Side-chain requirements of a minibinder against dihydrofolate reductase

The target was dihydrofolate reductase from Fusobacteriaceae, the enzyme that reduces dihydrofolate to tetrahydrofolate. Its site comprised helical segments and neighbouring loops bearing both nonpolar and charged side chains.

Target sequence: MISLIVAFDENRVIGKNNKLPWNIPEDMEKFKKATMGNIIIMGRNTFEGIGRPLPGRINIVITKDESFHYKGVEVFHSVEEALEEALKLGKEVFFIGGESIYRQVADLVDKFYISYIHGKYDGDSYFPEISLSNFQIIKEEIYDDFIYKEYEKNTLAL

Starting sequence of the 91-residue binder: QSWFDDEKDRKVVEETFREIYAEAVGEEPEGGVTAAELLRRLARRGGLSRRARRELEDMLEVLETIVENSPDLPHIEFYEELVEEVRAVLQ

Predicted starting complex, target first:
């Protein structure tokens, strides 16, 4: 299963200077619960914003820098290479950003985990416009600071 | 930032095992029970479904990776204990 997890605000901001513009503990708990025990795939800039591998997950970084390596991280040079190896592991695969990674994988995703953050933050990275018309909402939770939704591809309509 | 809140990371792991337990037994465990105690209950109960066994095997691989690749984490003993308890259930 190929999944994408993202939080974005009312202007589709996902980050500023490789970091989240907000501090919403309940959203971070959703991220941790979804990804724990699974595979996370991210770009180099997202990894540097996080700072080190997230515990409890298999950490994959995509970069064109052939000299990049980090203990506890698997490194690949394309989405295709990363995904080919990740799918062999029999775990759910989560693309966690950033903007360039999301744009490259949008058409490959089977499941979306989306936090709709209330408000308008200053940012320099955005979640691309993606059609969800072939997906159905299978979970919705309302919080003070965000609305959380899970979307699965419509198997019967395909 | 909140990416590396050790207490919250351990709480997420605890919640994952609470969910596995609830699915395996068919009811929610009481509050305040640790993942290690829930796993001991599963070991005593026996009769894991194939789904519950697979979920525990997946978690074991993750926990073993943490212990092997991140030995300097605060409270590494939390993860080490859970490795032992999951192994006991799967035995």
């Amino acid at each position: 299963m190929i999944s994408l997890i993202v939080a974005f605000d009312e202007n589709r901001v996902i980050g500023k200077n490789n970091k989240l513009p907000w501090n919403i503990p309940e959203d971070m708990e959703k991220f941790k619960k979804a990804t724990m025990g699974n595979i996370i795939i991210m770009g180099r800039n997202t990894f540097e914003g996080i700072g080190r591998p997230l515990p409890g997950r298999i950490n994959i970084v995509i970069t064109k820098d052939e000299s990049f390596h980090y203990k506890g991280v698997e490194v690949f040079h394309s989405v295709e290479e990363a995904l080919e190896e990740a799918l062999k592991l029999g775990k759910e695969v989560f693309f966690i950003g950033g903007e360039s990674i999301y744009r490259q994988v949008a058409d490959l995703v089977d499941k979306f985990y989306i936090s709709y953050i209330h408000g308008k933050y200053d940012g320099d990275s955005y979640f691309p416009e993606i059609s969800l018309s072939n997906f159905q909402i299978i979970k919705e939770e309302i919080y003070d600071d965000f609305i959380y939704k899970e979307y699965e591809k419509n198997t019967l309509a395909l | 930032q909140s990416w590396f809140d050790d207490e919250k990371d351990r709480k997420v792991v605890e919640e994952t095992f609470r969910e596995i337990y609830a699915e395996a037994v068919g009811e929610e465990p009481e509050g305040g029970v640790t993942a290690a105690e829930l796993l001991r209950r599963l070991a005593r109960r026996g009769g894991l479904s194939r789904r519950a066994r697979r979920e525990l095997e997946d978690m074991l691989e993750v926990l073993e990776t943490i212990v092997e690749n991140s030995p300097d984490l605060p409270h590494i003993e939390f993860y080490e204990e859970l490795v032992e308890e999951v192994r006991a259930v799967l035995q």

All structures and binding effects described here came from computational prediction, and none was measured. Each variant was made from, and compared with, the current lead, meaning the best design up to that point.

The first mutation, L73S, replaced a binder loop leucine that only grazed target Pro55. With it in place, predicted binding was far worse, and the starting design was kept. The variant could not be placed reliably on the target, and so slight an original contact did not explain so large a loss.

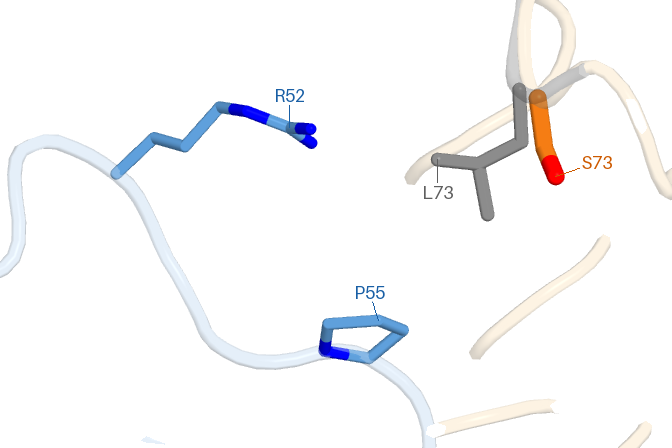
L73S laid onto the earlier pose, with the old side chain gray, the new one orange, and target Arg52 and Pro55 blue. Only one of the repeated predictions is pictured each time, with dashes for its possible hydrogen bonds; the discussion ignores those that don't recur across predictions.

D9G removed the side chain of Asp9, in the binder's first helix, which formed a salt bridge with target Lys32. According to the structural model, this greatly decreased binding, and it was dropped. No dependable pose emerged. Glycine cannot pair with the lysine, and its flexibility may also have loosened the helix.

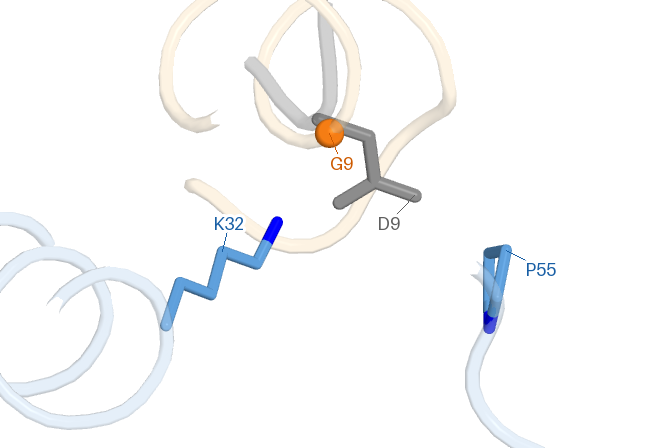
D9G laid onto the earlier pose, with target Lys32 and Pro55.

F4M and E19F were made together. Binder loop residue Phe4 lay against target Ile50, Arg52, Leu54 and Pro55, while Glu19 in the first helix paired with target Lys33. Relative to the current lead, the variant was predicted to bind far more weakly and was set aside. Its placement was uncertain. Losing the aromatic ring, the charge pair or both could have been responsible.

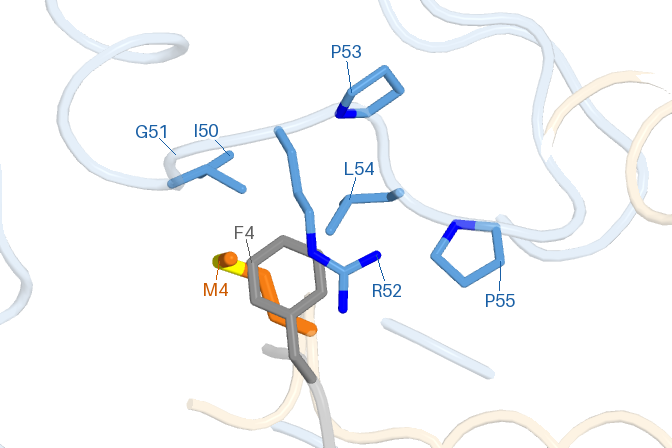
F4M laid onto the earlier pose, with target residues Ile50 to Pro55.

L73Y put an aromatic ring in place of the binder leucine that brushed target Pro55. Carrying it, the design was expected to be a weaker binder than the current lead, which was retained. Again there was no trustworthy pose. Since both a small and a large replacement fared poorly, leucine's shape or nonpolar character may have helped to organise this loop.

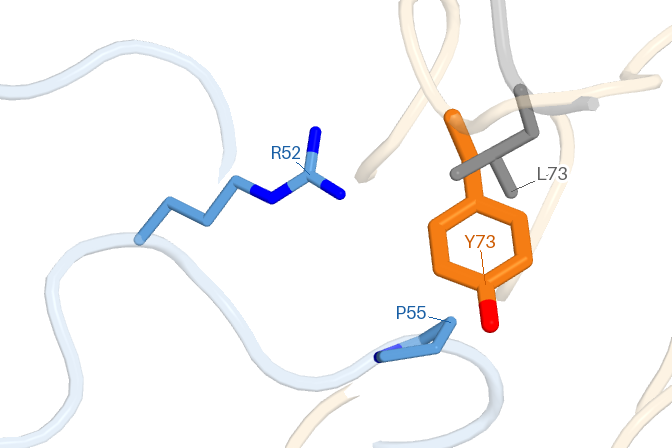
L73Y beside target Arg52 and Pro55.

K8L changed a lysine in the binder's first helix that made only marginal contact with target Pro25 and Lys32. The variant was predicted to bind more avidly and became the current lead. Leu8 packed against target Met28 and Lys32, probably benefiting from added nonpolar contact and the removal of a positive charge beside another. Binder Trp3 took over from Ser2 in making a backbone hydrogen bond to target Lys32. Binder Asp9 and Lys11 settled against target Lys32 and Glu29, respectively, while binder Val62 left target Gly37.

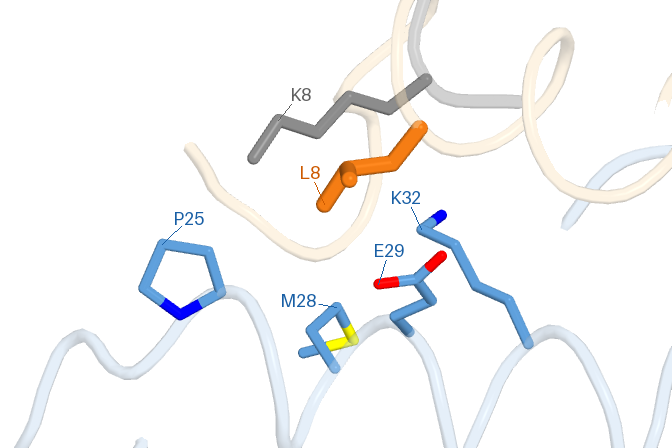
K8L among target Pro25, Met28, Glu29 and Lys32.

W3L was combined with V12W. Binder loop residue Trp3 contacted target Leu20, Met28, Phe31 and Ile50 besides making its backbone bond, and Val12 in the first helix rested on target Lys32 and Lys33. With both mutations in place, modelled binding was worse, and neither was kept. Leu3 retained most of the nonpolar contacts, exchanging target Leu20 for Leu54, but lacked the backbone bond. Trp12 lay on target Lys32 and Met36. Although binder Gln1 gained a backbone hydrogen bond with target Leu20, Leu8 and Lys11 lost their packing. The bulky tryptophan may have displaced the helix, but the two effects could not be separated.

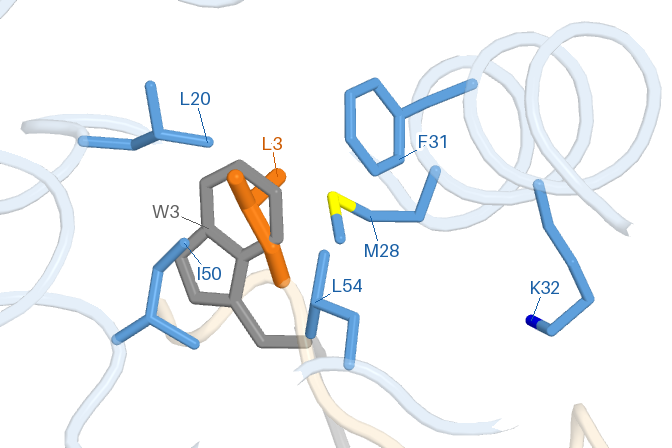
W3L among target Leu20, Met28, Phe31, Lys32, Ile50 and Leu54.

S70Y enlarged a binder loop serine that scarcely reached target Pro55. In the structural model, this left binding essentially unaffected, and serine stayed. Tyr70 did rest on the proline, so an added contact did not necessarily bring a predicted advantage.

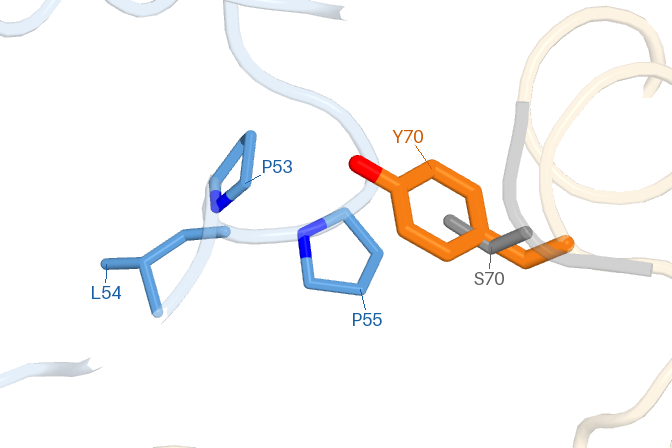
S70Y beside target Pro53, Leu54 and Pro55.

D9L replaced the binder aspartate that now both packed against target Lys32 and formed a salt bridge with it. Against the current lead, the variant was computed to bind far more weakly and was discarded. No reliable pose was obtained. Because leucine suits helices yet shared glycine's outcome, loss of the carboxylate was the likeliest common cause.

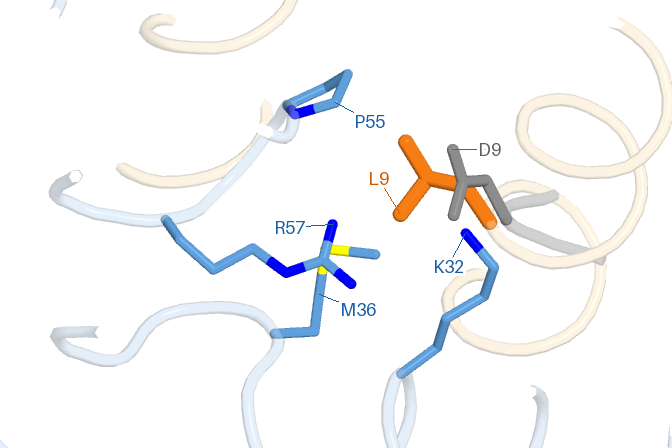
D9L laid onto the earlier pose, with target Lys32, Met36, Pro55 and Arg57.

T16Y altered a threonine in the binder's first helix that lightly touched target Lys33. Carrying it, the design was expected to bind much like the current lead, which was kept. Tyr16 found no persistent partner, perhaps because its rigid ring fitted the nearby surface poorly, although binder Val62 regained contact with target Gly37.

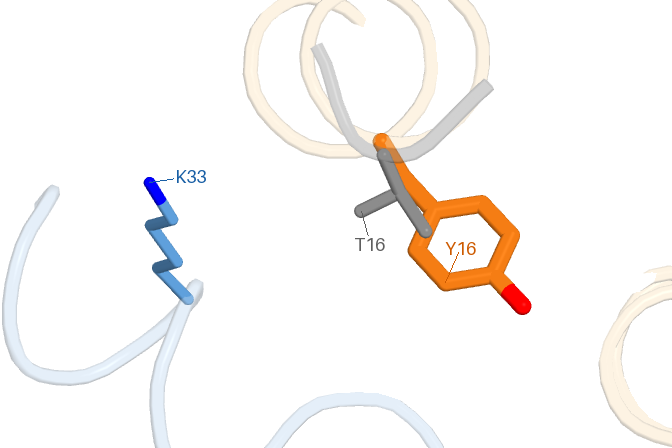
T16Y near target Lys33.

T65N changed a threonine in the binder's third helix that had no stable contact with the target. The variant was predicted to bind more avidly and became the current lead. Asn65 only just reached target Gly56, while binder Asp9 gained packing against target Met36. The longer amide side chain may have been better able to approach the target backbone, though these small changes did not fully explain the gain.

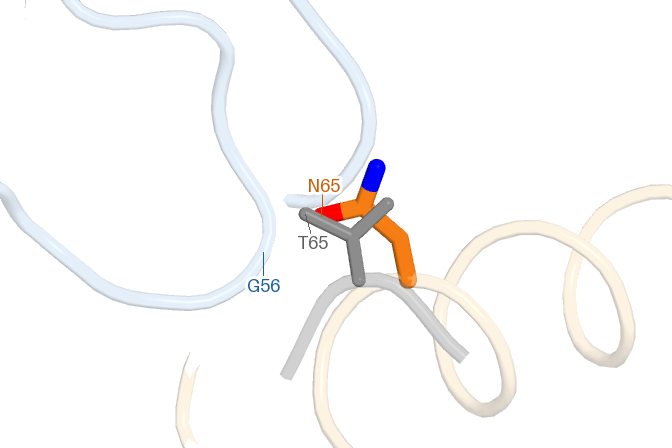
T65N near target Gly56.

V12Y replaced the binder valine lying on target Lys32 and Lys33. With it in place, predicted binding was about the same, and valine was retained. Tyr12 contacted target Lys33 and Met36, binder Gln1 reached target Met28, and binder Asn65 packed against target Gly56 and hydrogen-bonded to its backbone. These gains were plausibly offset, since the binder lost its Glu19 salt bridge and the packing of Asp9 and Lys11 against target Met36 and Glu29.

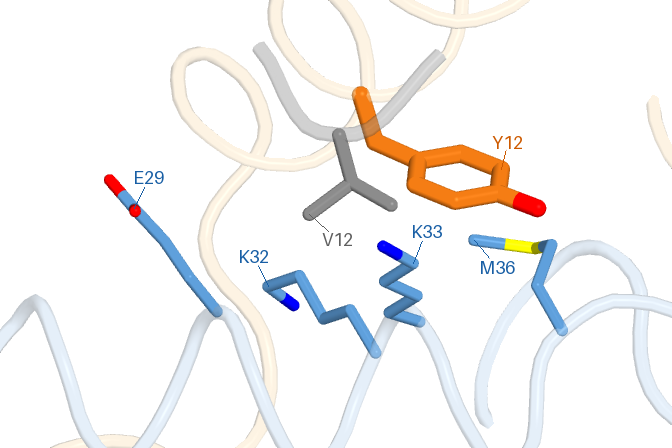
V12Y among target Glu29, Lys32, Lys33 and Met36.

D5T removed the charge from a binder loop aspartate that skimmed target Lys32. According to the structural model, binding hardly changed, and the mutation was not adopted. Thr5 made the same glancing contact.

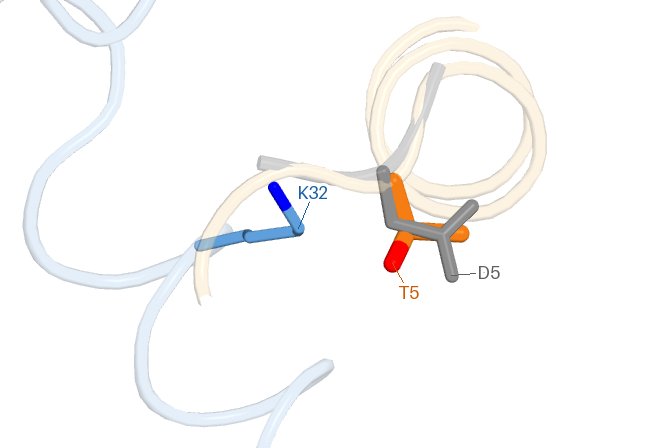
D5T beside target Lys32.

D5S put a smaller side chain in place of that same aspartate at the edge of target Lys32. Variant and current lead were predicted to bind alike, so Asp5 remained. Ser5 also only grazed the lysine, suggesting that this binder charge, unlike that of Asp9, contributed little.

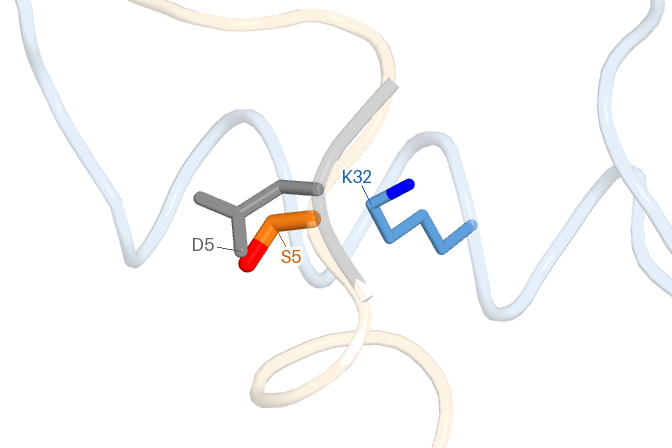
D5S beside target Lys32.

T16L revisited the binder threonine that lightly touched target Lys33. Carrying leucine, the design was expected to be a stronger binder, and it became the current lead. Leu16 packed against target Lys33 and Met36, while binder Asp9 gave up its Met36 contact. Leucine probably matched the methionine and the hydrocarbon stem of the lysine better than short threonine or bulky tyrosine, and it also favours helices.

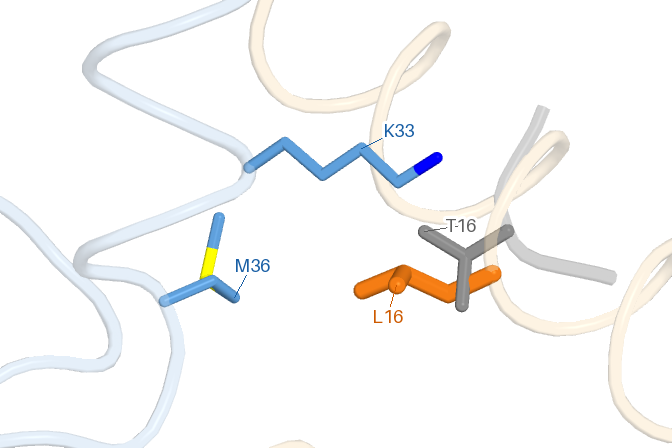
T16L beside target Lys33 and Met36.

W3V and H75S changed two binder loop positions together. Trp3 lay against target Leu20, Met28, Phe31 and Ile50 and made a backbone hydrogen bond to Lys32, whereas His75 had no lasting target contact. With both in place, modelled binding was better, and the pair was carried forward. Val3 exchanged target Leu20 for Leu54, as Leu3 had, but preserved the backbone bond. Ser75 made no lasting contact either. A compact side chain may have seated the loop more comfortably, although neither mutation was tested alone and neither could be given the credit.

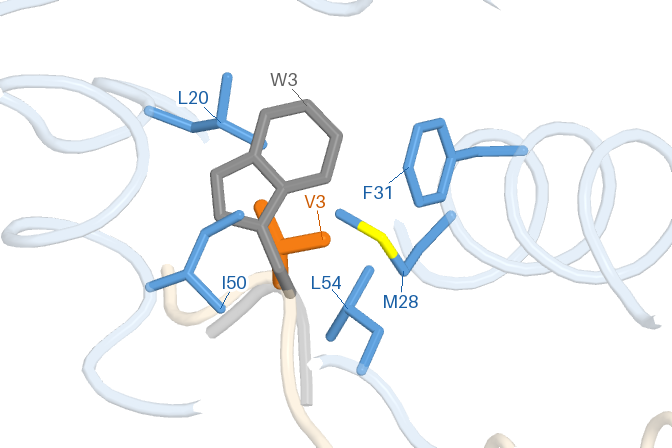
W3V among target Leu20, Met28, Phe31, Ile50 and Leu54.

N65S shortened binder Asn65, which by this stage hydrogen-bonded to the backbone of target Gly56. Compared with the current lead, the variant was predicted to bind far more weakly and was rejected. The binder adopted a different pose, with Ser65 against target Pro53 and Lys71 and hydrogen-bonded to the latter's backbone. Serine, like the original threonine, was probably too short to reach Gly56 from the earlier arrangement.

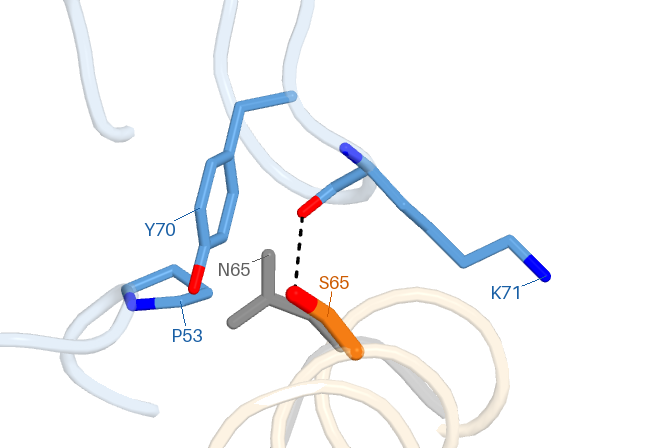
N65S with the old binder laid onto the new pose, near target Pro53, Tyr70 and Lys71.

F4Y added a hydroxyl to binder Phe4, which lay on target Arg52, Leu54 and Pro55. The variant was expected to bind about as well as the current lead, and phenylalanine was kept. Tyr4 lost the Leu54 contact but held the others, suggesting that either aromatic ring could serve.

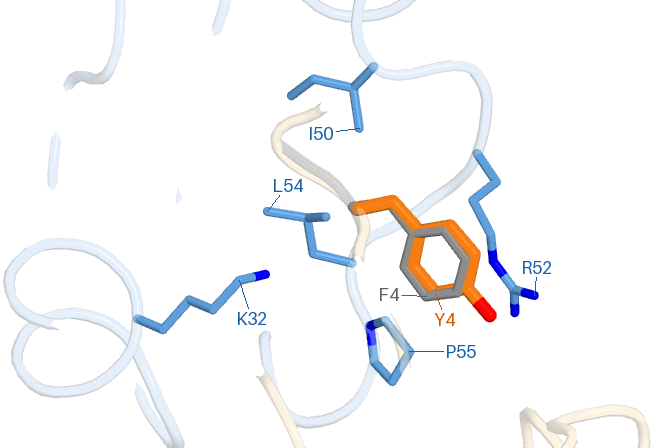
F4Y among target Lys32, Ile50, Arg52, Leu54 and Pro55.

The best design of the series carried W3V, K8L, T16L, T65N and H75S. It was predicted to bind far better than the starting design, and its interface was modelled with confidence.

Final sequence: QSVFDDELDRKVVEELFREIYAEAVGEEPEGGVTAAELLRRLARRGGLSRRARRELEDMLEVLENIVENSPDLPSIEFYEELVEEVRAVLQ

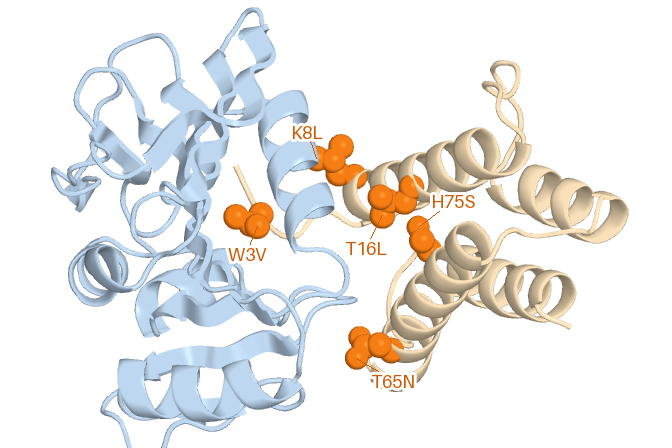
The whole final complex, with the target pale blue, the binder pale orange and the side chains that differ from the start as orange spheres.

Overall, the predictions favoured a binder whose N-terminal loop covered the target's nonpolar patch. Valine at position 3, assessed only together with Ser75, lay against target Met28, Phe31, Ile50 and Leu54 with its backbone bonded to Lys32, and an aromatic ring at position 4 covered target Arg52 and Pro55. Along the first helix, they favoured leucines at positions 8 and 16 against the target's methionines and lysine stems, with aspartate at position 9, which in the final model paired with target Lys32 and Arg57. Valine sufficed at position 12. Further along, they favoured asparagine at position 65 to reach the backbone of target Gly56, and leucine at position 73 beside target Pro55. Binder Lys11, Glu19, Glu61 and Asp72 added salt bridges to target Glu29, Lys33, Lys91 and Arg52, respectively, though none was tested in isolation. The predictions argued against removing the charge at position 9, shortening Asn65 or placing serine or tyrosine at position 73, and they gave no reward for aromatic bulk at positions 12, 16 or 70.